The starting design is a nanobody set against an ABM domain-containing protein from Colletotrichum.

Target: MATVFQVTVHVHPRDVSRFLEASEPTIEKMKRESELMYFEMYQMHDSPGTIIWIEKWSEPVDWILKHQMTKDYYNDYFDATEPFYIKPRELKILSPLGPRYAYQKS

Starting nanobody: QVQLQESGGGLVQPGGSLRLSCSASGSNMSGYDRGWYRQALGKQRELVANITARGKAKYIDSVKGRFTISRDNAKNMVYLQMNSLKPEDTAVYFCNAGLRWASSAGGGYAYWGQGTQVTVSS

In silico complex, binder last:
Amino acid sequence: MATVFQVTVHVHPRDVSRFLEASEPTIEKMKRESELMYFEMYQMHDSPGTIIWIEKWSEPVDWILKHQMTKDYYNDYFDATEPFYIKPRELKILSPLGPRYAYQKS
Amino acid sequence: QVQLQESGGGLVQPGGSLRLSCSASGSNMSGYDRGWYRQALGKQRELVANITARGKAKYIDSVKGRFTISRDNAKNMVYLQMNSLKPEDTAVYFCNAGLRWASSAGGGYAYWGQGTQVTVSS
Repeated sequence: MATVFQVTVHVHPRDVSRFLEASEPTIEKMKRESELMYFEMYQMHDSPGTIIWIEKWSEPVDWILKHQMTKDYYNDYFDATEPFYIKPRELKILSPLGPRYAYQKS
Repeated sequence: QVQLQESGGGLVQPGGSLRLSCSASGSNMSGYDRGWYRQALGKQRELVANITARGKAKYIDSVKGRFTISRDNAKNMVYLQMNSLKPEDTAVYFCNAGLRWASSAGGGYAYWGQGTQVTVSS
């Protein structure tokens, strides 16, 4: 029962490189978690200060909220990145629709 | 099952003080951000104050210097000390417990209390 989070962050376009650099330590810690199945960050094509990422976790949403999202290292992320925000972050929780609607080239 | 319960609301004269409390049961909330929101009659619910798991507090401009949010993780409690109360502070006050990584515009994914009425009138 996998859970997907889509997160959108808004920074000034000139701050994108600094925002990404500030995010790296937390991203590296997340990648060491055995429950993280997929993570990728994207820059919106026609809005360069808009950064979107996908996190796919192998656990149901209640587990992620209780056990993963309570990790202290997320506070390091916010302390480092919140000064760049120009409006509030956005979060969507998504469910995979199954392998018939998924493809990843190996 | 997480349950949050507010207390300490009531009727107070302008310039008075109240201390709101929010108890939590069903899970340890020390890793959560805690907040107070309020909803006046006919208005949308708005943030009042937030305190992170690490103890960093933030306030909306209209309450800065008058309200203080604090937390006691050992008792699983969060408080809002409300001083110099004004009629415009009249509202139902809700506490919440949320996760910074699950935060979103409008409050994100969080547990909410039932609310406590604060009325400031002469």

Numbering is sequential along each chain, with no antibody scheme. The binder's CDR3 makes most of the contacts, lying across the target's helical Leu65, Met69 and Phe78 and reaching the stretch from Arg89 to Ile93. Its CDR2 faces acidic helix residues, and CDR1 rests on target Thr70. All structures and binding effects here are predicted from computer models, not measured.

The binder's CDR1 Tyr32 packs on target Thr70, while Gly31 has no steady contact. Do G31A and Y32R together damage the interface? No, they likely benefit predicted binding, and this variant becomes the current lead. Ala31 now packs on Thr70 and Arg32 only grazes target Leu65. The added methyl group may help, though neither mutation is tested alone.

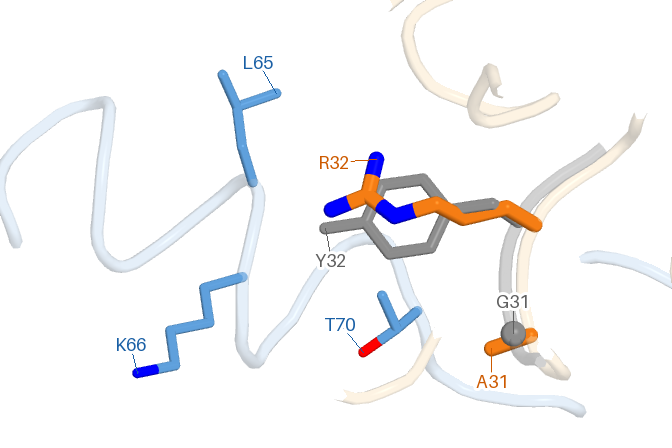
G31A and Y32R near target Leu65, Lys66 and Thr70, with old side chains gray, new ones orange and target residues blue. In every panel, a dashed line is a polar contact in that particular model; the text goes by what most predictions agree on, which may be fewer bonds.

The binder's CDR2 Arg54 forms salt bridges with target Asp72, Asp76 and Asp79, and Arg32 brushes Leu65. How do R32L and R54Y change predicted affinity? They probably lower it sharply. No reliable pose emerges, plausibly because tyrosine cannot balance the clustered negative charge.

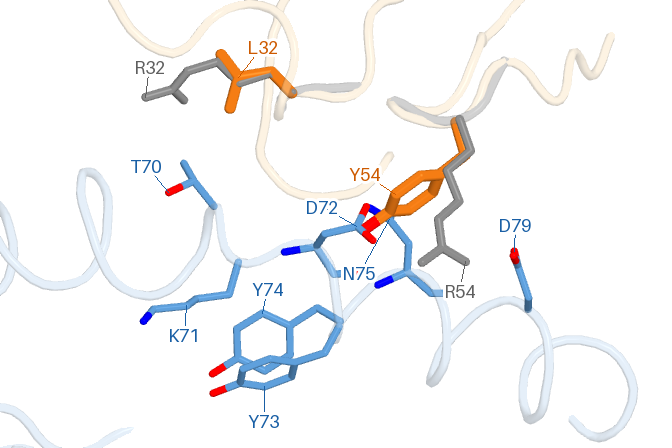
R32L and R54Y, overlaid on the earlier pose, near target Thr70, Asp72, Asn75 and Asp79.

In the binder, CDR3 Leu99 packs on target Leu65, Met69 and Thr70, while CDR2 Lys56 has no steady partner. If K56F and L99W were made, would binding suffer? Yes, badly, by prediction. The model cannot place the binder with confidence; tryptophan may fit poorly where leucine sits.

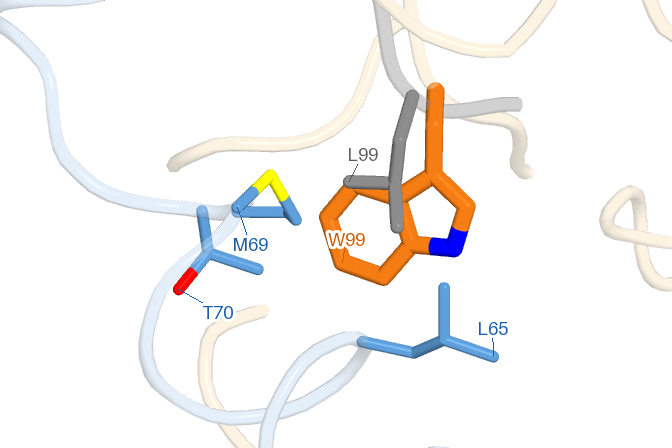
L99W beside target Leu65, Met69 and Thr70.

Near Leu99, the binder's Ala102 lightly touches target Leu65, Arg89 and Leu91, and Ser104 hydrogen-bonds to the Leu91 backbone. Would a variant with L99V, A102V and S104G be predicted to bind more weakly than the current lead, or more strongly? More weakly, most likely. Its pose is uncertain. Valine shortens the reach of position 99 and glycine removes a hydroxyl, and either could matter.

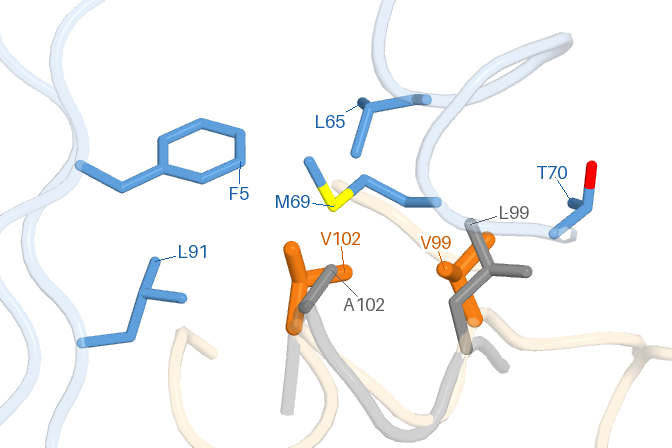
L99V and A102V among target Phe5, Leu65, Met69, Thr70 and Leu91.

The binder's Trp101 nestles among target Met30, Trp53, Met69, Tyr74, Tyr77 and Phe78 and hydrogen-bonds to Glu55, while Ser104 holds the Leu91 backbone. Do W101I and S104P harm the interface? Yes, binding is expected to suffer greatly, and no dependable pose is found. Proline may distort CDR3, but this pair cannot separate that from the loss of tryptophan.

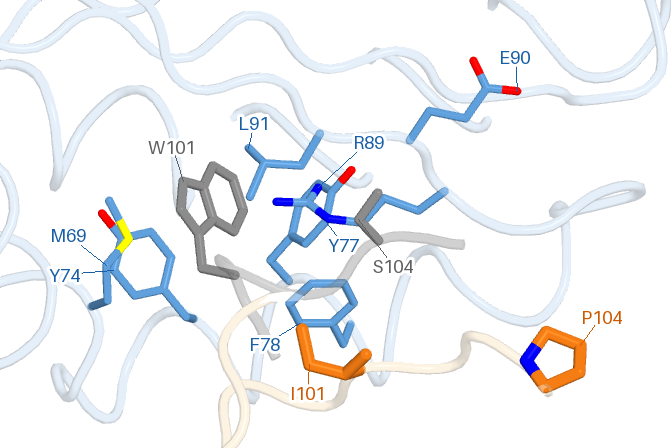
W101I and S104P, overlaid on the earlier pose, near target Met69, Phe78, Arg89 and Leu91.

What do R32Y, W101I and G107E do to computed affinity, given that the binder's Arg32 skims target Leu65, Trp101 fills its pocket and Gly107 has no steady contact? They probably raise it, making this the current lead. Ile101 packs on target Met69, Tyr74 and Phe78 and keeps the backbone hydrogen bond to Arg89. Binder Ser104 moves its hydrogen bonding to Arg89, Tyr32 grazes Leu65 and Thr70, and Glu107 finds no partner. The contacts do not explain the gain, but isoleucine is evidently tolerated, which casts suspicion on the earlier proline.

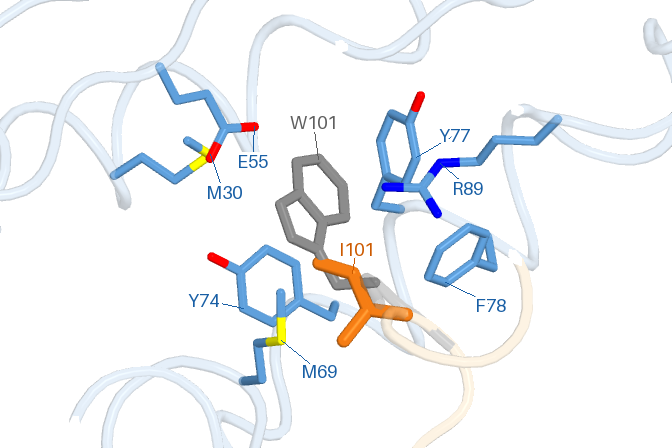
W101I among target Met30, Glu55, Met69, Tyr74, Tyr77, Phe78 and Arg89.

The binder's Ala31 now packs on target Thr70, Leu99 on Met69 and Thr70, and Ser104 on Arg89, Glu90 and Leu91. Would binding suffer under A31N, L99Y and S104F? Yes, a steep decline is predicted, without a trustworthy pose. The rings may crowd both sites, and phenylalanine cannot make serine's side-chain hydrogen bonds.

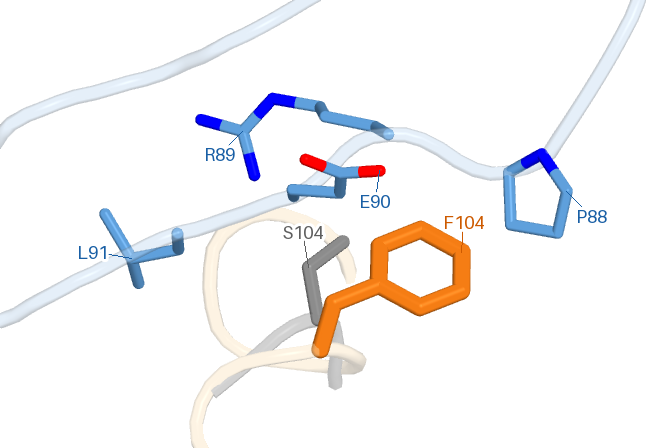
S104F beside target Pro88, Arg89, Glu90 and Leu91.

Next to Leu99, the binder's Arg100 lies on target Phe78 and forms salt bridges with Asp79 and Glu82. Is the L99F, R100Y variant predicted to be weaker or stronger than the current lead? Much weaker, most likely. Its placement is unresolved. Tyrosine might still cover Phe78, but it offers the acids no positive charge.

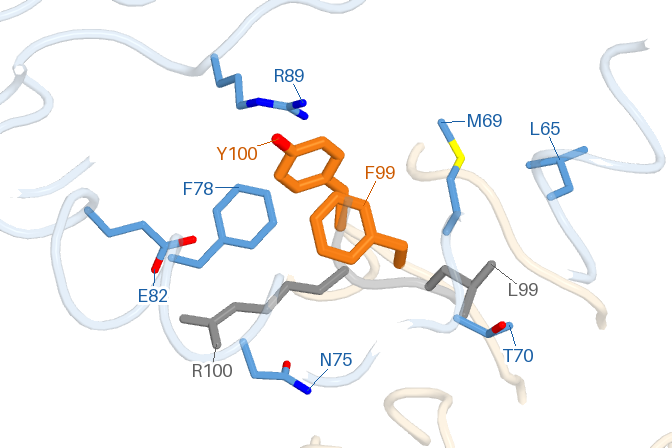
L99F and R100Y, overlaid on the earlier pose, near target Leu65, Met69, Phe78 and Glu82.

The binder's Ala105 packs on target Leu91 and Ile93. Does A105I, combined with L99W and R100Y at the sites just described, damage the interface? Yes, modelled binding suffers severely, with no settled pose. Both companion mutations have appeared in variants that fared poorly, so little can be inferred about Ile105.

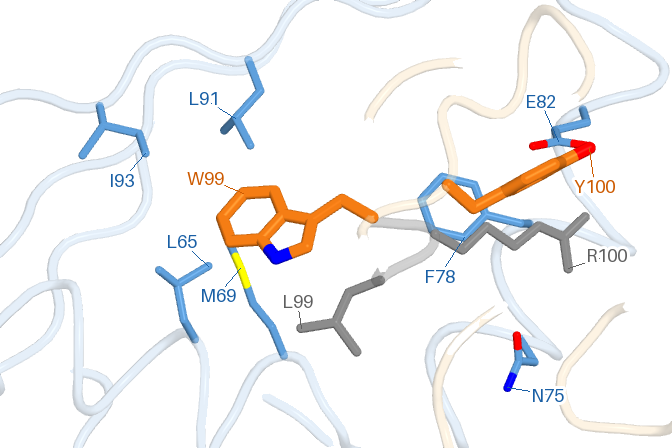
L99W and R100Y, overlaid on the earlier pose, near target Leu65, Met69, Phe78 and Glu82.

The binder's Ala102 only brushes target Leu65, Met69 and Leu91, and Gly106 has no steady contact. How do A102F and G106D affect predicted affinity? They probably raise it, and the variant becomes the current lead. Phe102 packs on target Leu65 and Ile93, while Asp106 has no lasting partner. Binder Ile101 trades Tyr74 for Leu91, Arg100 regains a hydrogen bond to Asn75, and Ser103 replaces Ser104 in bonding to the Arg89 backbone. The ring plausibly covers hydrophobic surface that alanine cannot reach, though Asp106 may contribute indirectly.

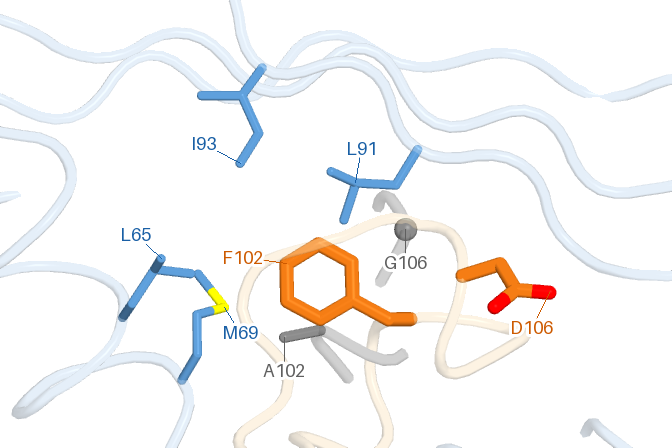
A102F and G106D, with target Leu65, Met69, Leu91 and Ile93.

The binder's Tyr109 packs on target Leu65 and Ile93, and Leu99 on Leu65, Met69 and Thr70. With L99F and Y109F, would binding suffer? Yes, heavily, according to the model, which finds no convincing pose. Since Tyr109 loses only a hydroxyl, another ring at 99 is the likelier cause.

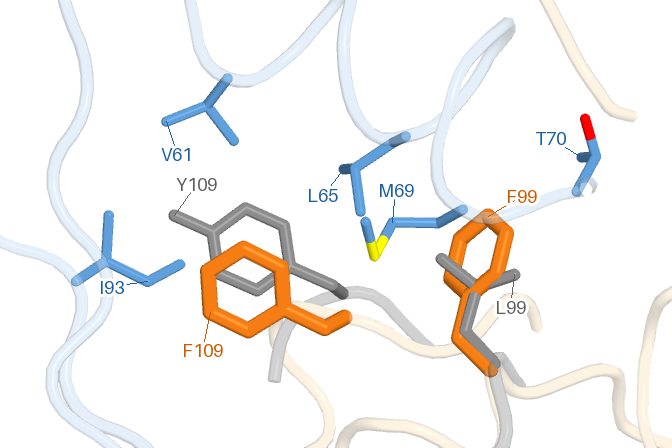
L99F and Y109F near target Val61, Leu65, Met69, Thr70 and Ile93.

In the binder, Ala53 grazes target Asn75, Arg54 pairs with the aspartates, and Ile101 packs on Met69, Phe78 and Leu91. Would A53N, R54A and I101D make computed binding weaker or stronger? Far weaker, most likely, and the pose is undetermined. Removing Arg54's charge and putting an acid against hydrophobic residues could each be costly.

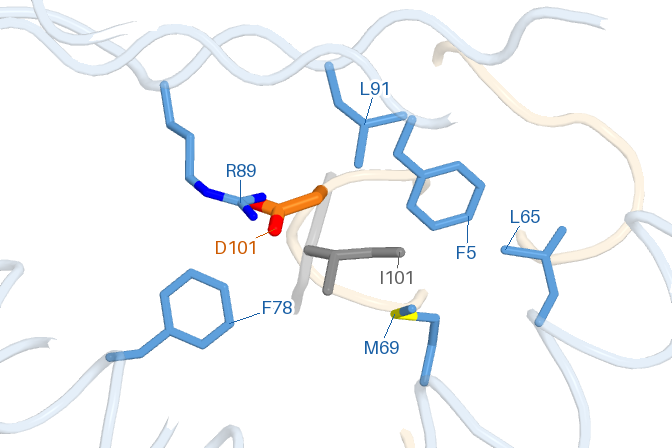
I101D, overlaid on the earlier pose, among target Phe5, Met69, Phe78 and Leu91.

Beyond the salt-bridging Arg100 and hydrophobic Ile101, the binder's Ser103 hydrogen-bonds to the target's Arg89 backbone. Do R100T, I101Q and S103I hurt the interface? Yes, binding is predicted to fall a long way. No credible pose results, perhaps because charge, nonpolar packing and a hydroxyl all go at once.

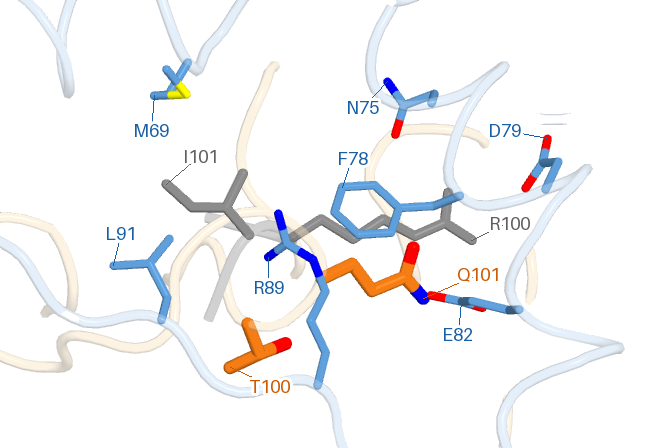
R100T and I101Q, overlaid on the earlier pose, near target Met69, Phe78, Asp79 and Glu82.

The binder's Leu99 and Ile101 both touch target Met69. How do L99P and I101K change modelled affinity? They probably reduce it greatly. The pose shifts, Pro99 keeps Leu65 and Met69 but loses Thr70, and Ser103 loses its hydrogen bond. Lys101 forms a salt bridge with target Glu55, yet lies among hydrophobic residues and near the positive Arg89. Burial and repulsion may outweigh the new pairing, and proline may strain the loop.

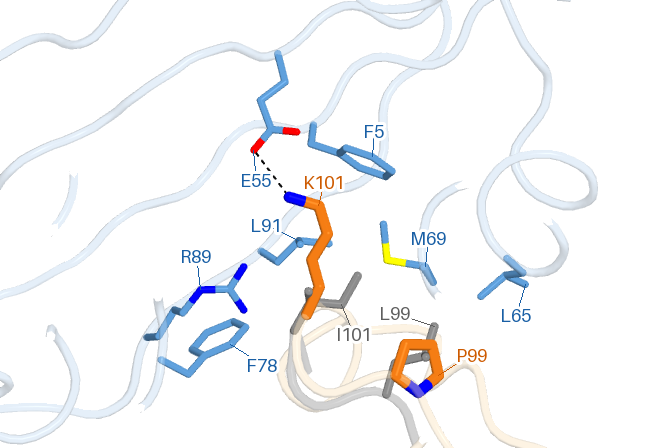
L99P and I101K among target Phe5, Glu55, Leu65, Met69, Phe78 and Arg89.

The binder's Arg54 still bridges target Asp72, Asp76 and Asp79, with Lys56 uninvolved. If R54K and K56S were made, would binding suffer? Yes, a large drop is expected. Lys54 keeps Asp76 and Asp79 but loses Asp72, and Ser56 makes no steady contact. Arginine's broad guanidinium group seems to span the cluster better, although losing Lys56's charge could also count.

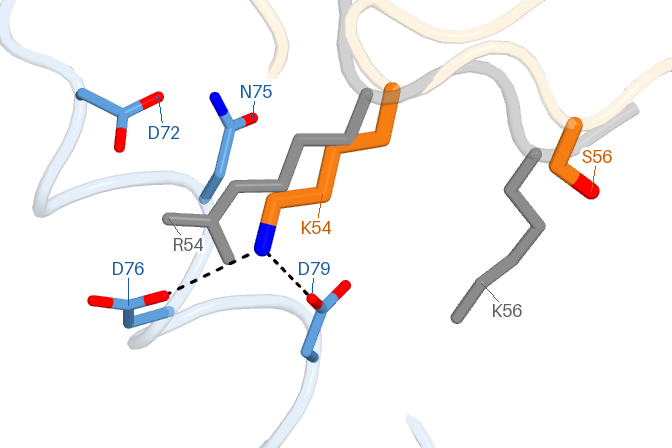
R54K and K56S, with target Asp72, Asn75, Asp76 and Asp79.

The binder's Arg54 and Arg100 both engage target Asn75 and Asp79. Would the R54G, R100K variant's predicted binding be weaker or stronger? Considerably weaker, most likely, with no secure pose. Glycine abandons the aspartates, which obscures whether lysine could serve at 100.

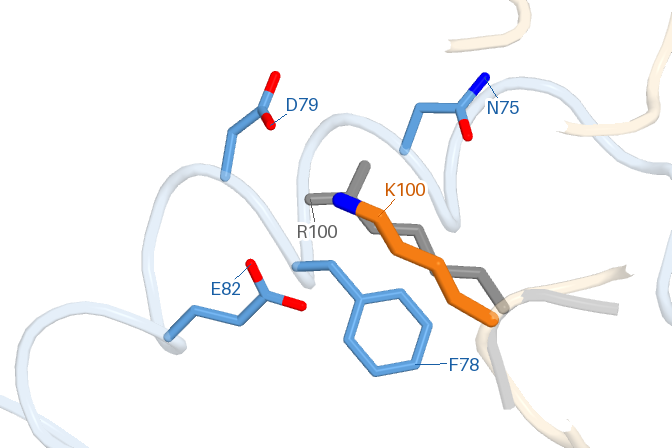
R100K beside target Asn75, Phe78, Asp79 and Glu82.

The binder's Ala53 skims target Asn75, and Arg100 hydrogen-bonds to it while pairing with Asp79 and Glu82. Do A53S and R100L damage the interface? Yes, binding is expected to suffer a great deal, and the pose is again doubtful. Leucine can make none of those polar contacts, which probably matters more than the small change at 53.

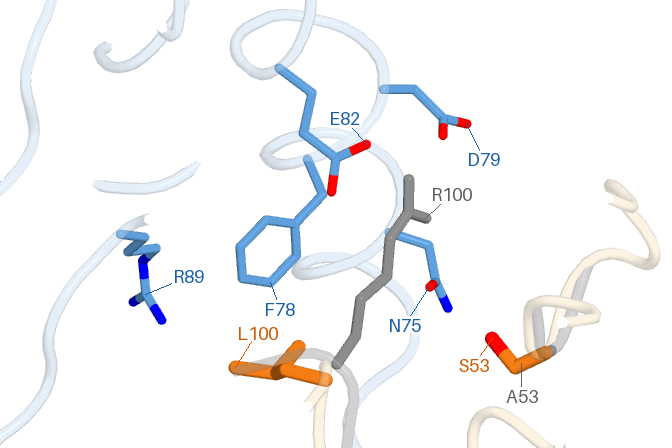
A53S and R100L, overlaid on the earlier pose, near target Asn75, Phe78, Asp79 and Glu82.

The best design overall carries G31A, W101I, A102F, G106D and G107E, with Tyr32 restored. It is predicted to bind far better than the start, with moderate confidence in its interface.

Final nanobody: QVQLQESGGGLVQPGGSLRLSCSASGSNMSAYDRGWYRQALGKQRELVANITARGKAKYIDSVKGRFTISRDNAKNMVYLQMNSLKPEDTAVYFCNAGLRIFSSADEGYAYWGQGTQVTVSS

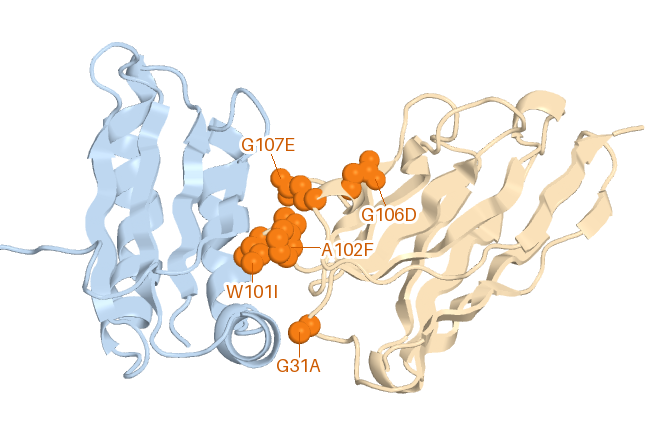
The whole final complex, target pale blue and binder pale orange, with side chains that differ from the start as orange spheres.

The predictions favor arginines at binder positions 54 and 100, facing the target's Asp72, Asp76, Asp79 and Glu82. They favor nonpolar side chains alongside: Leu99 on target Leu65, Met69 and Thr70, Ile101 on Met69, Phe78 and Leu91, and aromatic rings at 102 and 109 on Leu65 and Ile93. Binder Ala31 and Tyr32 cover target Thr70, while Ser103 and the backbone of Ile101 hydrogen-bond to Arg89. Acids at 106 and 107 are tolerated without steady contacts. The predictions argue against replacing either arginine or Leu99, putting polar or charged residues at 101, and giving up serine at 104, though each warning rests on variants with several mutations.